Interviewer: A tryptophan sits on a helix in this site, among charged neighbours. What protein is it part of?

Designer: A PAS domain-containing protein from Pseudomonadota, possibly just one domain of it. Every structure and binding verdict here comes from computation, not experiment.

Interviewer: The target reads: MNNSKGIFFPMFKAPVQLSDLEYDVHKELFSYWDKIRGSKPMPSRTDFDPIDVPGLLTHISMVDIEPETGRYKYRLVGSETVTGVGEDYTGRYLDELPVMSGVIERYNWMLENKIPYLYRGQFIWSKKDYLDYCALNLPFSDDGVTVNIIMTGVVCFLSNHTERQYPRKR

The starting antibody Fv reads: VH: EVQLVESGGGLVQPGRSLRLSCAASGFYVFDFSMHWVRQVPGKGLEWVSGIRAFNEKPGYVKSVKGRFTISRDNAKNSLYLQMNSLRAEDTALYYCVKYSYYYRGSYTLASWGQGTLVTVSS VL: DIQMTQSPSTLSASVGDRVTITCRASQSIKDALAWYQQKPGKAPKFLIYKASNLARGTPSRFSGSGDGTEFSLTISSLQPDDFATYYCLEQHSKPFTFGQGTKVEIK

Predicted structure:
Amino acid sequence: MNNSKGIFFPMFKAPVQLSDLEYDVHKELFSYWDKIRGSKPMPSRTDFDPIDVPGLLTHISMVDIEPETGRYKYRLVGSETVTGVGEDYTGRYLDELPVMSGVIERYNWMLENKIPYLYRGQFIWSKKDYLDYCALNLPFSDDGVTVNIIMTGVVCFLSNHTERQYPRKR
Amino acid sequence: EVQLVESGGGLVQPGRSLRLSCAASGFYVFDFSMHWVRQVPGKGLEWVSGIRAFNEKPGYVKSVKGRFTISRDNAKNSLYLQMNSLRAEDTALYYCVKYSYYYRGSYTLASWGQGTLVTVSS
Amino acid sequence: DIQMTQSPSTLSASVGDRVTITCRASQSIKDALAWYQQKPGKAPKFLIYKASNLARGTPSRFSGSGDGTEFSLTISSLQPDDFATYYCLEQHSKPFTFGQGTKVEIK
């Protein structure tokens, strides 16, 4: 955790190793993602089966990348994310949500690099300023080249820092 | 509210160095592509340098490459431009600019500071 | 590097006039062109993206057109608030290149 002397810093880690993961939810999800892809660079949509990970489903969000437009659209938003954000964005386009501009930057990075990344941040738009989150982001591809789905596992936790560098206005 | 405040401009002799700073609020500079754009007084705009989100690969206009270095500091939420071997033609108002996703696959230089003036003169 | 040629350099017009400003690129930039407005002592303001799409808050009297190498900005009925300098910007490849600007002045 990059919280020296109570100042929050956002963190981005790629590539991801199992040893980078602090939370059991992320360890389980990363291990599953790695298992179902086998020798492929990324698993396909049909490699994923929710029956295999029933305890993780509330932590999972899924985003489709539309082939014709390249736009990001929520297929599914996990209840952990809904609790942190305060709204369920299922069915919404990310580019119609100004608060998602940072997420779009990270997703564009993933489409170029085609590997998992780990991000630690705050809910900037939320009134829950005592919460940080850690998001594991995992790419899916049907052809092994083009990312067509992004799966995110979110864990929220109490902040242990006393100051925020340019937080939301209250 | 996104705000960008530049500082560190001034009068310097040719061949000397200056470091420009840009303090940001309302967002984390680490998460976005950040840019410097300059404007010679009474003249047009020139893109100078950019650094991608997550401190990836910086870029420079040819006339400053090797002399200028763009960087950022996450702890201070600030963007920097280190300007070495300054020349008279570097005299300009320097803007700090947030480059961000806007809509339907497009990016733009959407948020600008008010600029900091650099004058390079004997 | 891409060269952007903007014309005219200065344009004198009256309130209510139709005003057209052009930009030409030295090579195809597809639709990767933006338009900016700048008033004295202020930072540039974003008006149009992807050649023809109005930014939020841009009045409907503004329109953009073009693709490839030839682009234009039109103000259908000039208002007092529109007297400013206008810049095109190509965002096709780094380094990004601005046009030299067009100052729209009151006649």
């Amino acid at each position: 955790m990059n919280n020296s002397k109570g100042i929050f810093f956002p963190m981005f880690k790629a590539p991801v190793q199992l040893s980078d993961l602090e939370y059991d939810v992320h360890k389980e999800l990363f291990s599953y993602w790695d298992k179902i892809r086998g020798s492929k660079p990324m698993p396909s949509r049909t490699d994923f089966d929710p029956i295999d990970v029933p305890g993780l489903l509330t932590h999972i969000s899924m985003v489709d990348i539309e082939p014709e437009t390249g736009r990001y659209k929520y297929r599914l938003v996990g209840s952990e994310t809904v609790t942190g954000v305060g709204e369920d964005y299922t069915g919404r386009y990310l580019d119609e949500l100004p608060v998602m501009s940072g997420v779009i930057e990270r997703y564009n990075w993933m489409l170029e690099n085609k590997i998992p990344y780990l991000y630690r941040g705050q809910f900037i738009w939320s009134k829950k300023d005592y919460l940080d989150y850690c998001a594991l982001n995992l790419p899916f591809s049907d052809d092994g080249v083009t990312v067509n789905i992004i799966m995110t596992g979110v864990v929220c936790f109490l902040s242990n820092h006393t100051e925020r560098q340019y937080p939301r206005k209250r | 509210e996104v705000q960008l405040v530049e500082s560190g401009g001034g009068l310097v002799q040719p061949g000397r160095s200056l470091r420009l700073s840009c303090a940001a609020s309302g967002f984390y500079v680490f998460d976005f592509s950040m840019h410097w754009v300059r404007q010679v007084p009474g003249k047009g705009l020139e893109w100078v340098s950019g650094i991608r989100a997550f401190n990836e690969k910086p870029g420079y206009v040819k006339s400053v490459k090797g002399r200028f270095t763009i960087s950022r500091d996450n702890a201070k939420n600030s963007l920097y431009l280190q300007m070495n071997s300054l020349r008279a033609e570097d005299t300009a108002l320097y803007y700090c600019v947030k480059y961000s996703y806007y809509y339907r696959g497009s990016y733009t230089l959407a948020s600008w500071g008010q600029g900091t003036l650099v004058t390079v003169s004997s | 590097d891409i060269q952007m040629t903007q014309s005219p350099s200065t344009l004198s017009a009256s309130v209510g006039d139709r005003v057209t400003i052009t930009c030409r690129a030295s090579q195809s930039i597809k639709d990767a062109l933006a338009w900016y407005q700048q008033k004295p002592g202020k930072a540039p303001k974003f008006l149009i993206y992807k050649a023809s799409n109005l930014a939020r808050g841009t009045p409907s009297r503004f329109s953009g057109s073009g693709d490839g190498t030839e682009f234009s900005l039109t103000i259908s009925s000039l208002q007092p608030d529109d007297f400013a300098t206008y810049y095109c910007l190509e965002q096709h490849s780094k380094p990004f290149t601005f046009g030299q600007g067009t100052k729209v002045e009151i006649k």

How do we name residues?

Designer: Numbering runs sequentially along each chain. Antibody residues are marked heavy or light; unmarked ones, like that tryptophan, Trp109, are the target's.

Interviewer: Characterise the effect of heavy F30V with S33T.

Designer: Predicted binding suffers badly, and no reliable pose emerges. Heavy Phe30, in CDR-H1, rests on Pro10 and Phe12, while heavy Ser33 only grazes Glu105. Valine may be too short for that hydrophobic patch, but either mutation could be responsible.

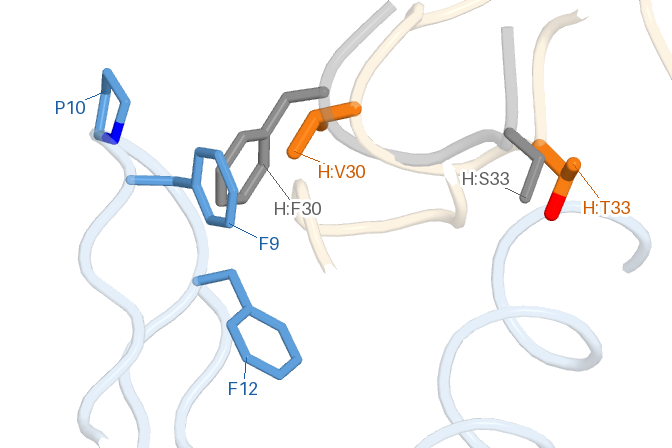
Heavy F30V and S33T near Phe9, Pro10 and Phe12, with old side chains gray, new ones orange and target residues blue. Throughout, dashed lines are the polar contacts of just the one model drawn; the text goes by what most predictions agree on, which may be fewer bonds.

Interviewer: Can heavy R52F with R104Q out-bind the incumbent, our best design so far?

Designer: No, it is predicted to fall short. In CDR-H2, phenylalanine cannot replace heavy Arg52's salt bridge to Glu112. In CDR-H3, glutamine removes a like-charge encounter with Arg71 but only brushes Thr69. The lost bridge may outweigh that relief.

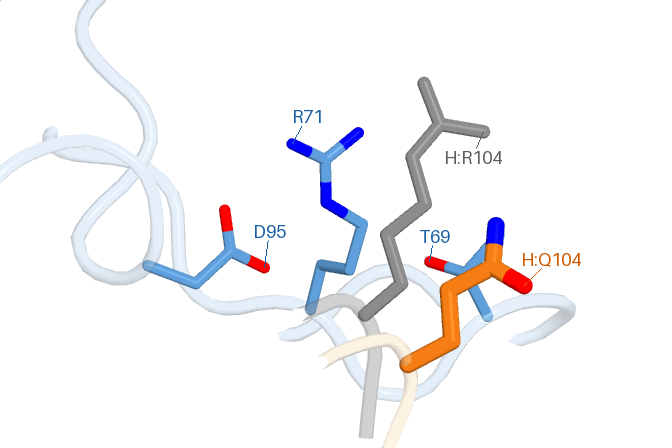
Heavy R104Q near Thr69, Arg71 and Asp95.

Interviewer: Is heavy Y101S with A110S stronger or weaker?

Designer: Stronger in the model, so both carry forward. Heavy Tyr101 hydrogen-bonds to Asp95 and lies against Ile104; serine bonds to Asn108 instead. Heavy Tyr103 gains Gly70 and Arg71, and heavy Arg104 escapes the like charge. Heavy position 110 makes no lasting contact either way. The smaller residue may let CDR-H3 settle, though neither mutation is tested alone.

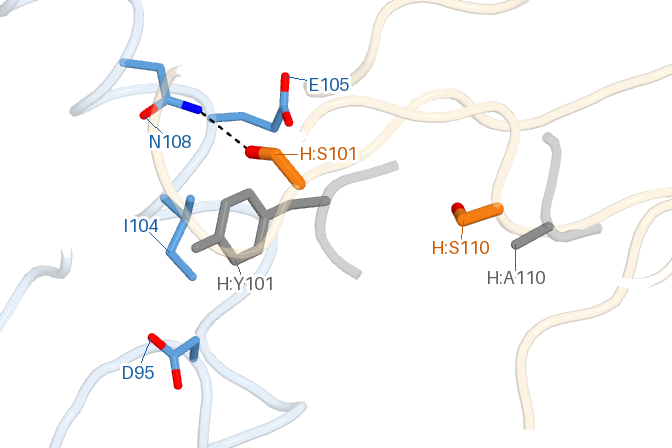
Heavy Y101S and A110S, with Asp95, Ile104, Glu105 and Asn108.

Interviewer: Does heavy R104N hold the target more firmly?

Designer: Less firmly, by prediction. Heavy Arg104 now lies against Leu111 and bonds to Asn108 through its backbone. Asparagine merely skims Thr69 and Arg71, and light Arg56 loses its bond to the Asp95 backbone. Arginine's reach seems useful.

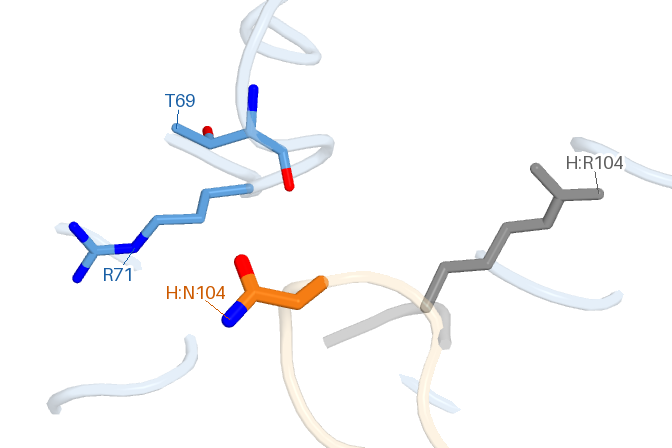
Heavy R104N near Thr69 and Arg71, with the old binder laid onto the new pose.

Interviewer: What is the effect of heavy F30I with F54N?

Designer: Modelled binding drops sharply, leaving no trustworthy pose. Both rings touch Phe12, and heavy Phe54, in CDR-H2, also covers Arg106 and Trp109. Removing them together probably strips away too much hydrophobic packing.

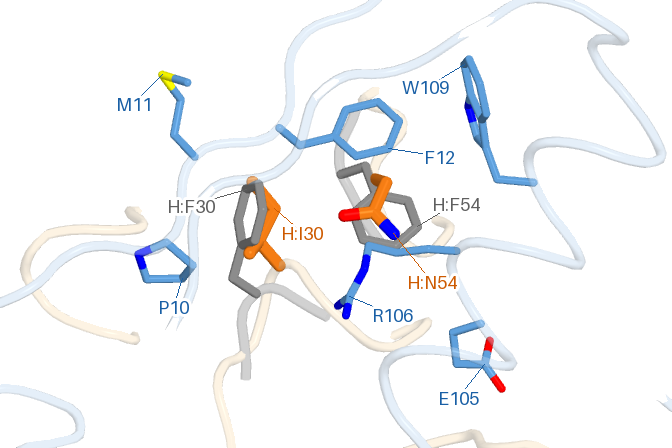
Heavy F30I and F54N near Pro10, Phe12, Arg106 and Trp109.

Interviewer: Can heavy Y102P beat the incumbent?

Designer: No, its predicted binding is weaker. The tyrosine leans on Asp95, which proline hardly reaches. Heavy Ser101 and Arg104 also lose their bonds to Asn108, suggesting that proline's constrained backbone disturbs the loop.

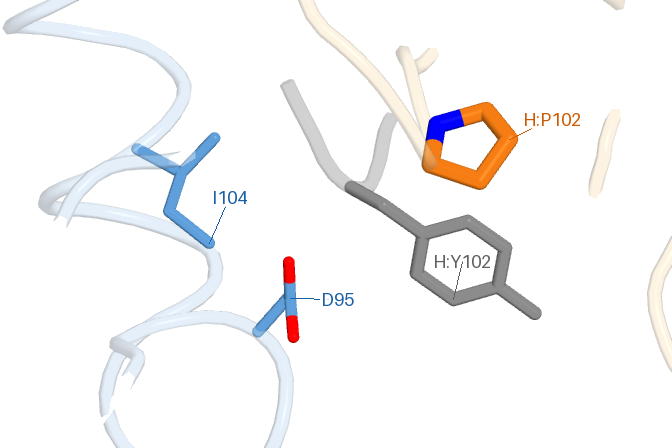
Heavy Y102P near Asp95 and Ile104.

Interviewer: Is heavy D31F a stronger or weaker binder?

Designer: Neither: it is predicted to be about level, and the incumbent stays. Heavy Asp31 forms a salt bridge with Arg106 and a hydrogen bond with Tyr119. Phenylalanine packs against both, plus Phe9 and Phe12, while neighbouring rings shift off Pro10. Packing apparently compensates for the polar bonds.

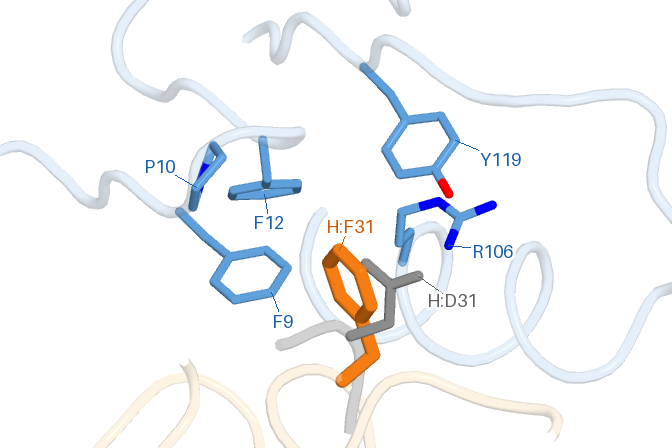
Heavy D31F near Phe9, Phe12, Arg106 and Tyr119.

Interviewer: I'm curious whether heavy F54L with Y103N grips more firmly.

Designer: Less firmly, the model says. Leucine keeps the contacts with Phe12, Arg106 and Trp109. Asparagine retains Arg71 but gives up Gly70 and Tyr72, and heavy Arg104 loses its bond to Asn108. That points toward CDR-H3, although leucine could also fit less well.

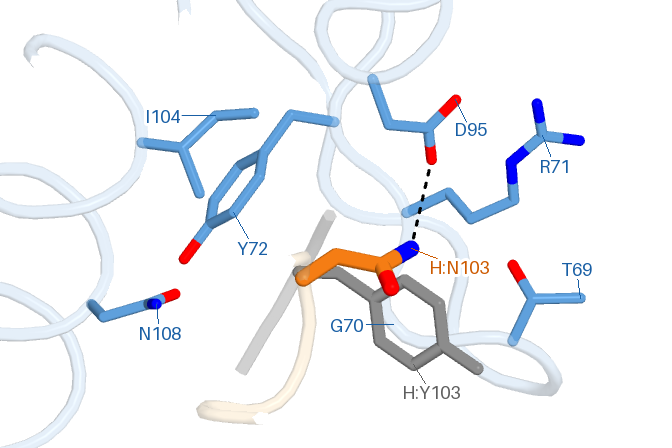
Heavy Y103N near Gly70, Arg71 and Tyr72.

Interviewer: Characterise heavy D31W with S100R.

Designer: Predicted binding is much poorer, with no dependable pose. Tryptophan removes the bonds to Arg106 and Tyr119, and arginine replaces a serine just touching Glu105. Since phenylalanine is tolerated at heavy 31, the lost charge alone is an unlikely explanation; either newcomer may be too bulky.

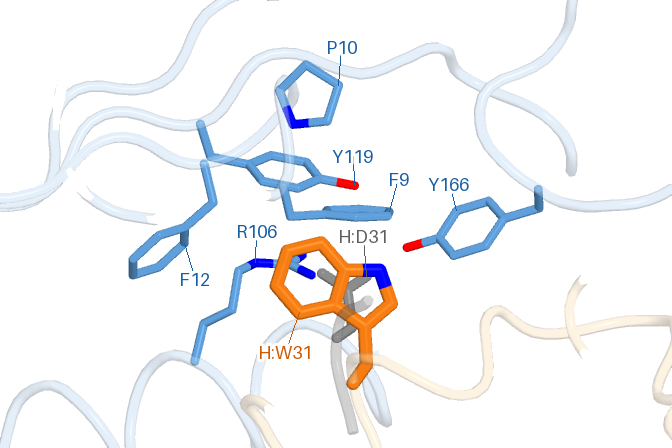
Heavy D31W near Phe12, Arg106 and Tyr119.

Interviewer: Can heavy Y103D with R104N out-bind the incumbent?

Designer: No, it falls short in the prediction. Aspartate makes no stable contact where tyrosine meets Gly70, Arg71 and Tyr72, despite the positive charge nearby. Asparagine picks up Gly70 and Arg71 but loses Leu111 and Asn108. Heavy R104N already scores worse alone, so aspartate's share is unclear.

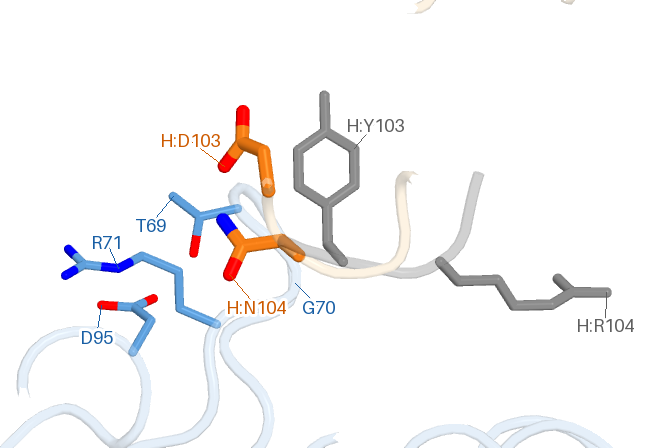
Heavy Y103D and R104N near Gly70 and Arg71, with the old binder laid onto the new pose.

Interviewer: Is heavy D31Y with Y107I stronger or weaker?

Designer: Far weaker, as modelled, and without a credible pose. The design sacrifices the Arg106 salt bridge along with heavy Tyr107, which hydrogen-bonds to Glu105 and Asn108 as an isoleucine side chain cannot. Losing both sets of polar contacts may be too much.

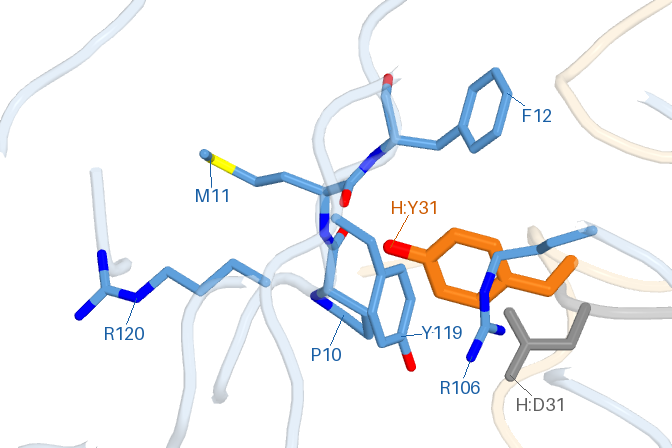
Heavy D31Y near Phe12, Arg106 and Tyr119.

Interviewer: Does heavy Y28D leave the target bound more firmly?

Designer: Much less firmly, by prediction; no convincing pose survives. This CDR-H1 tyrosine nestles against Pro10, Ile124 and Tyr166. A short, charged aspartate presumably suits that largely nonpolar surface poorly.

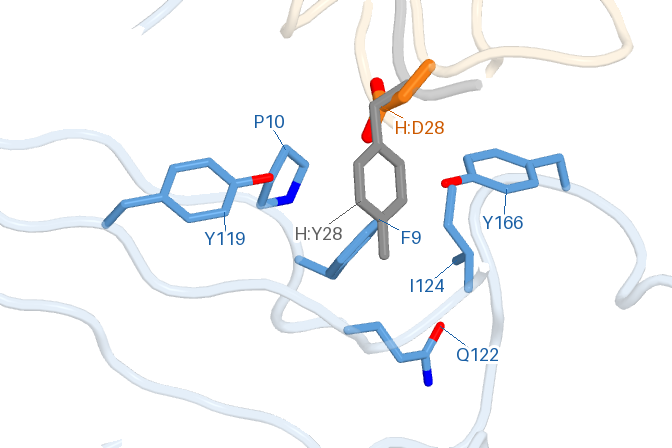
Heavy Y28D near Pro10, Ile124 and Tyr166.

Interviewer: What is the effect of heavy Y28F with F30I?

Designer: Computed binding suffers. Phenylalanine keeps Pro10 and Ile124, trading Tyr166 for Phe8, while isoleucine keeps Pro10 but loses Phe12. CDR-H3 contacts with Asn108, Gly70 and Arg71 also go. Missing Phe12 is a plausible cause, though the lost hydroxyl could contribute.

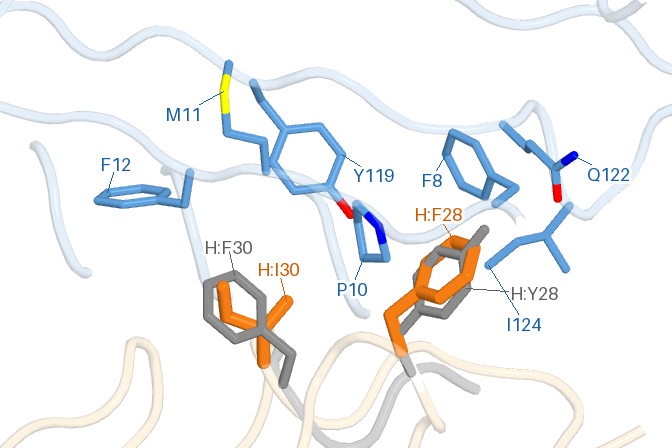
Heavy Y28F and F30I near Phe8, Pro10, Phe12 and Ile124.

Interviewer: Can heavy F30R outdo the incumbent?

Designer: No, it is predicted to fall far short, with no settled pose. Arginine brings a charge where the ring meets Pro10 and Phe12. As a lone mutation, it supports the inference that this patch wants a hydrophobic partner.

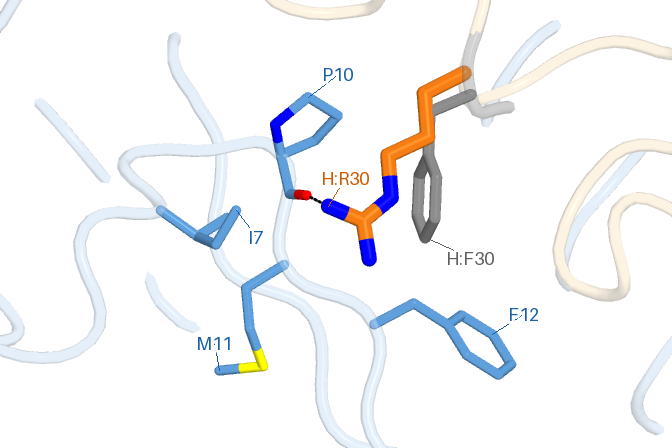
Heavy F30R near Ile7, Pro10, Met11 and Phe12.

Interviewer: Is heavy Y107H stronger or weaker?

Designer: Stronger, by prediction, and it becomes the incumbent. Histidine keeps the hydrogen bond to Glu105 but drops the Asn108 bond and the packing against both. Even heavy Arg52's salt bridge disappears, so the contacts don't explain the gain.

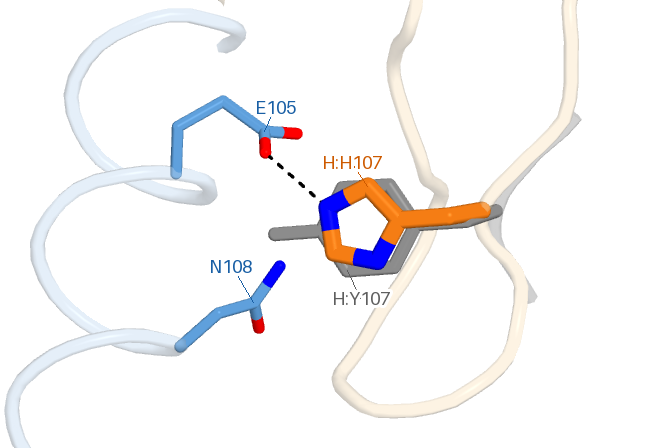
Heavy Y107H near Glu105 and Asn108.

Interviewer: I'm curious whether heavy Y99P with Y103T holds more firmly.

Designer: Yes, more firmly in the model, and both are kept. Heavy position 99 has no stable contact before or after. Threonine preserves packing on Gly70 and Arg71 and adds a backbone bond to Asn108, while heavy Ser101 and Arg104 lose their bonds to it. The pose shifts, and heavy Tyr28 gains Phe8, Phe9 and Tyr166. Proline may reshape CDR-H3, but the credit cannot be divided.

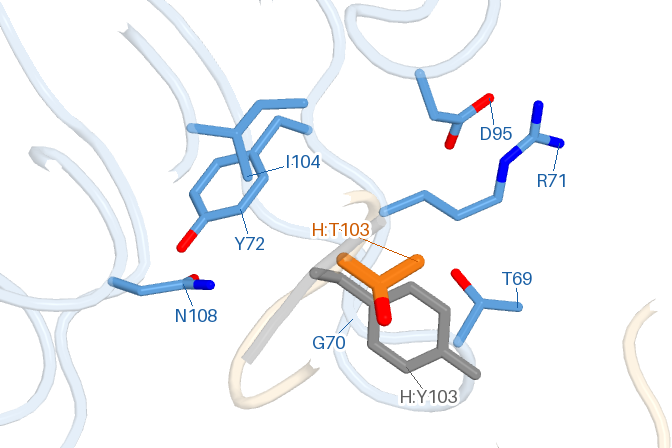
Heavy Y103T near Gly70, Arg71 and Asn108.

Interviewer: Which design is best overall?

Designer: That one, predicted to bind far better than the start, with a confidently modelled interface. It carries heavy Y99P, Y101S, Y103T, Y107H and A110S: VH: EVQLVESGGGLVQPGRSLRLSCAASGFYVFDFSMHWVRQVPGKGLEWVSGIRAFNEKPGYVKSVKGRFTISRDNAKNSLYLQMNSLRAEDTALYYCVKPSSYTRGSHTLSSWGQGTLVTVSS VL: DIQMTQSPSTLSASVGDRVTITCRASQSIKDALAWYQQKPGKAPKFLIYKASNLARGTPSRFSGSGDGTEFSLTISSLQPDDFATYYCLEQHSKPFTFGQGTKVEIK

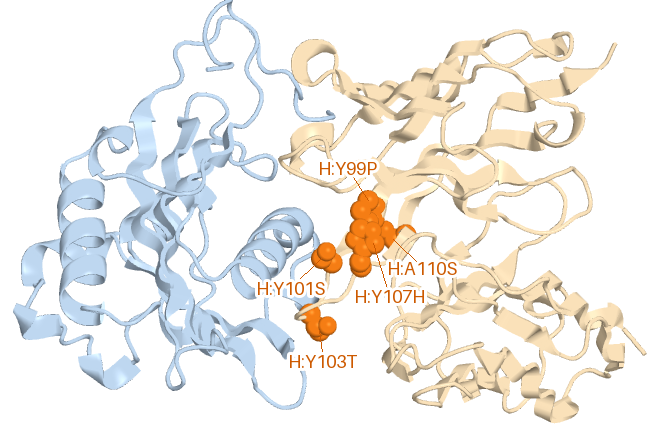
The final complex, target pale blue and binder pale orange, with side chains that differ from the start as orange spheres.

Interviewer: What does this target want from a binder?

Designer: The predictions favor aromatics at heavy 28 and 30, against the patch around Pro10, Phe12 and Ile124, and probably at heavy 54, over Trp109. Heavy Asp31 pairs with Arg106, though phenylalanine does about as well there. Heavy Arg52 pairs with Glu112 again in the final design.

In CDR-H3, they favor small polar residues at heavy 101 and 103, each seen only alongside another mutation, with the loop hydrogen-bonding to Glu105 and Asn108. They also favor tyrosine at heavy 102, arginine at heavy 104 reaching Leu111, and histidine at heavy 107. They argue against charge at heavy 28 or 30, proline at heavy 102 and asparagine at heavy 104. Designs with smaller residues at heavy 30, or asparagine or aspartate at heavy 103, also fare worse, though those mutations are never isolated.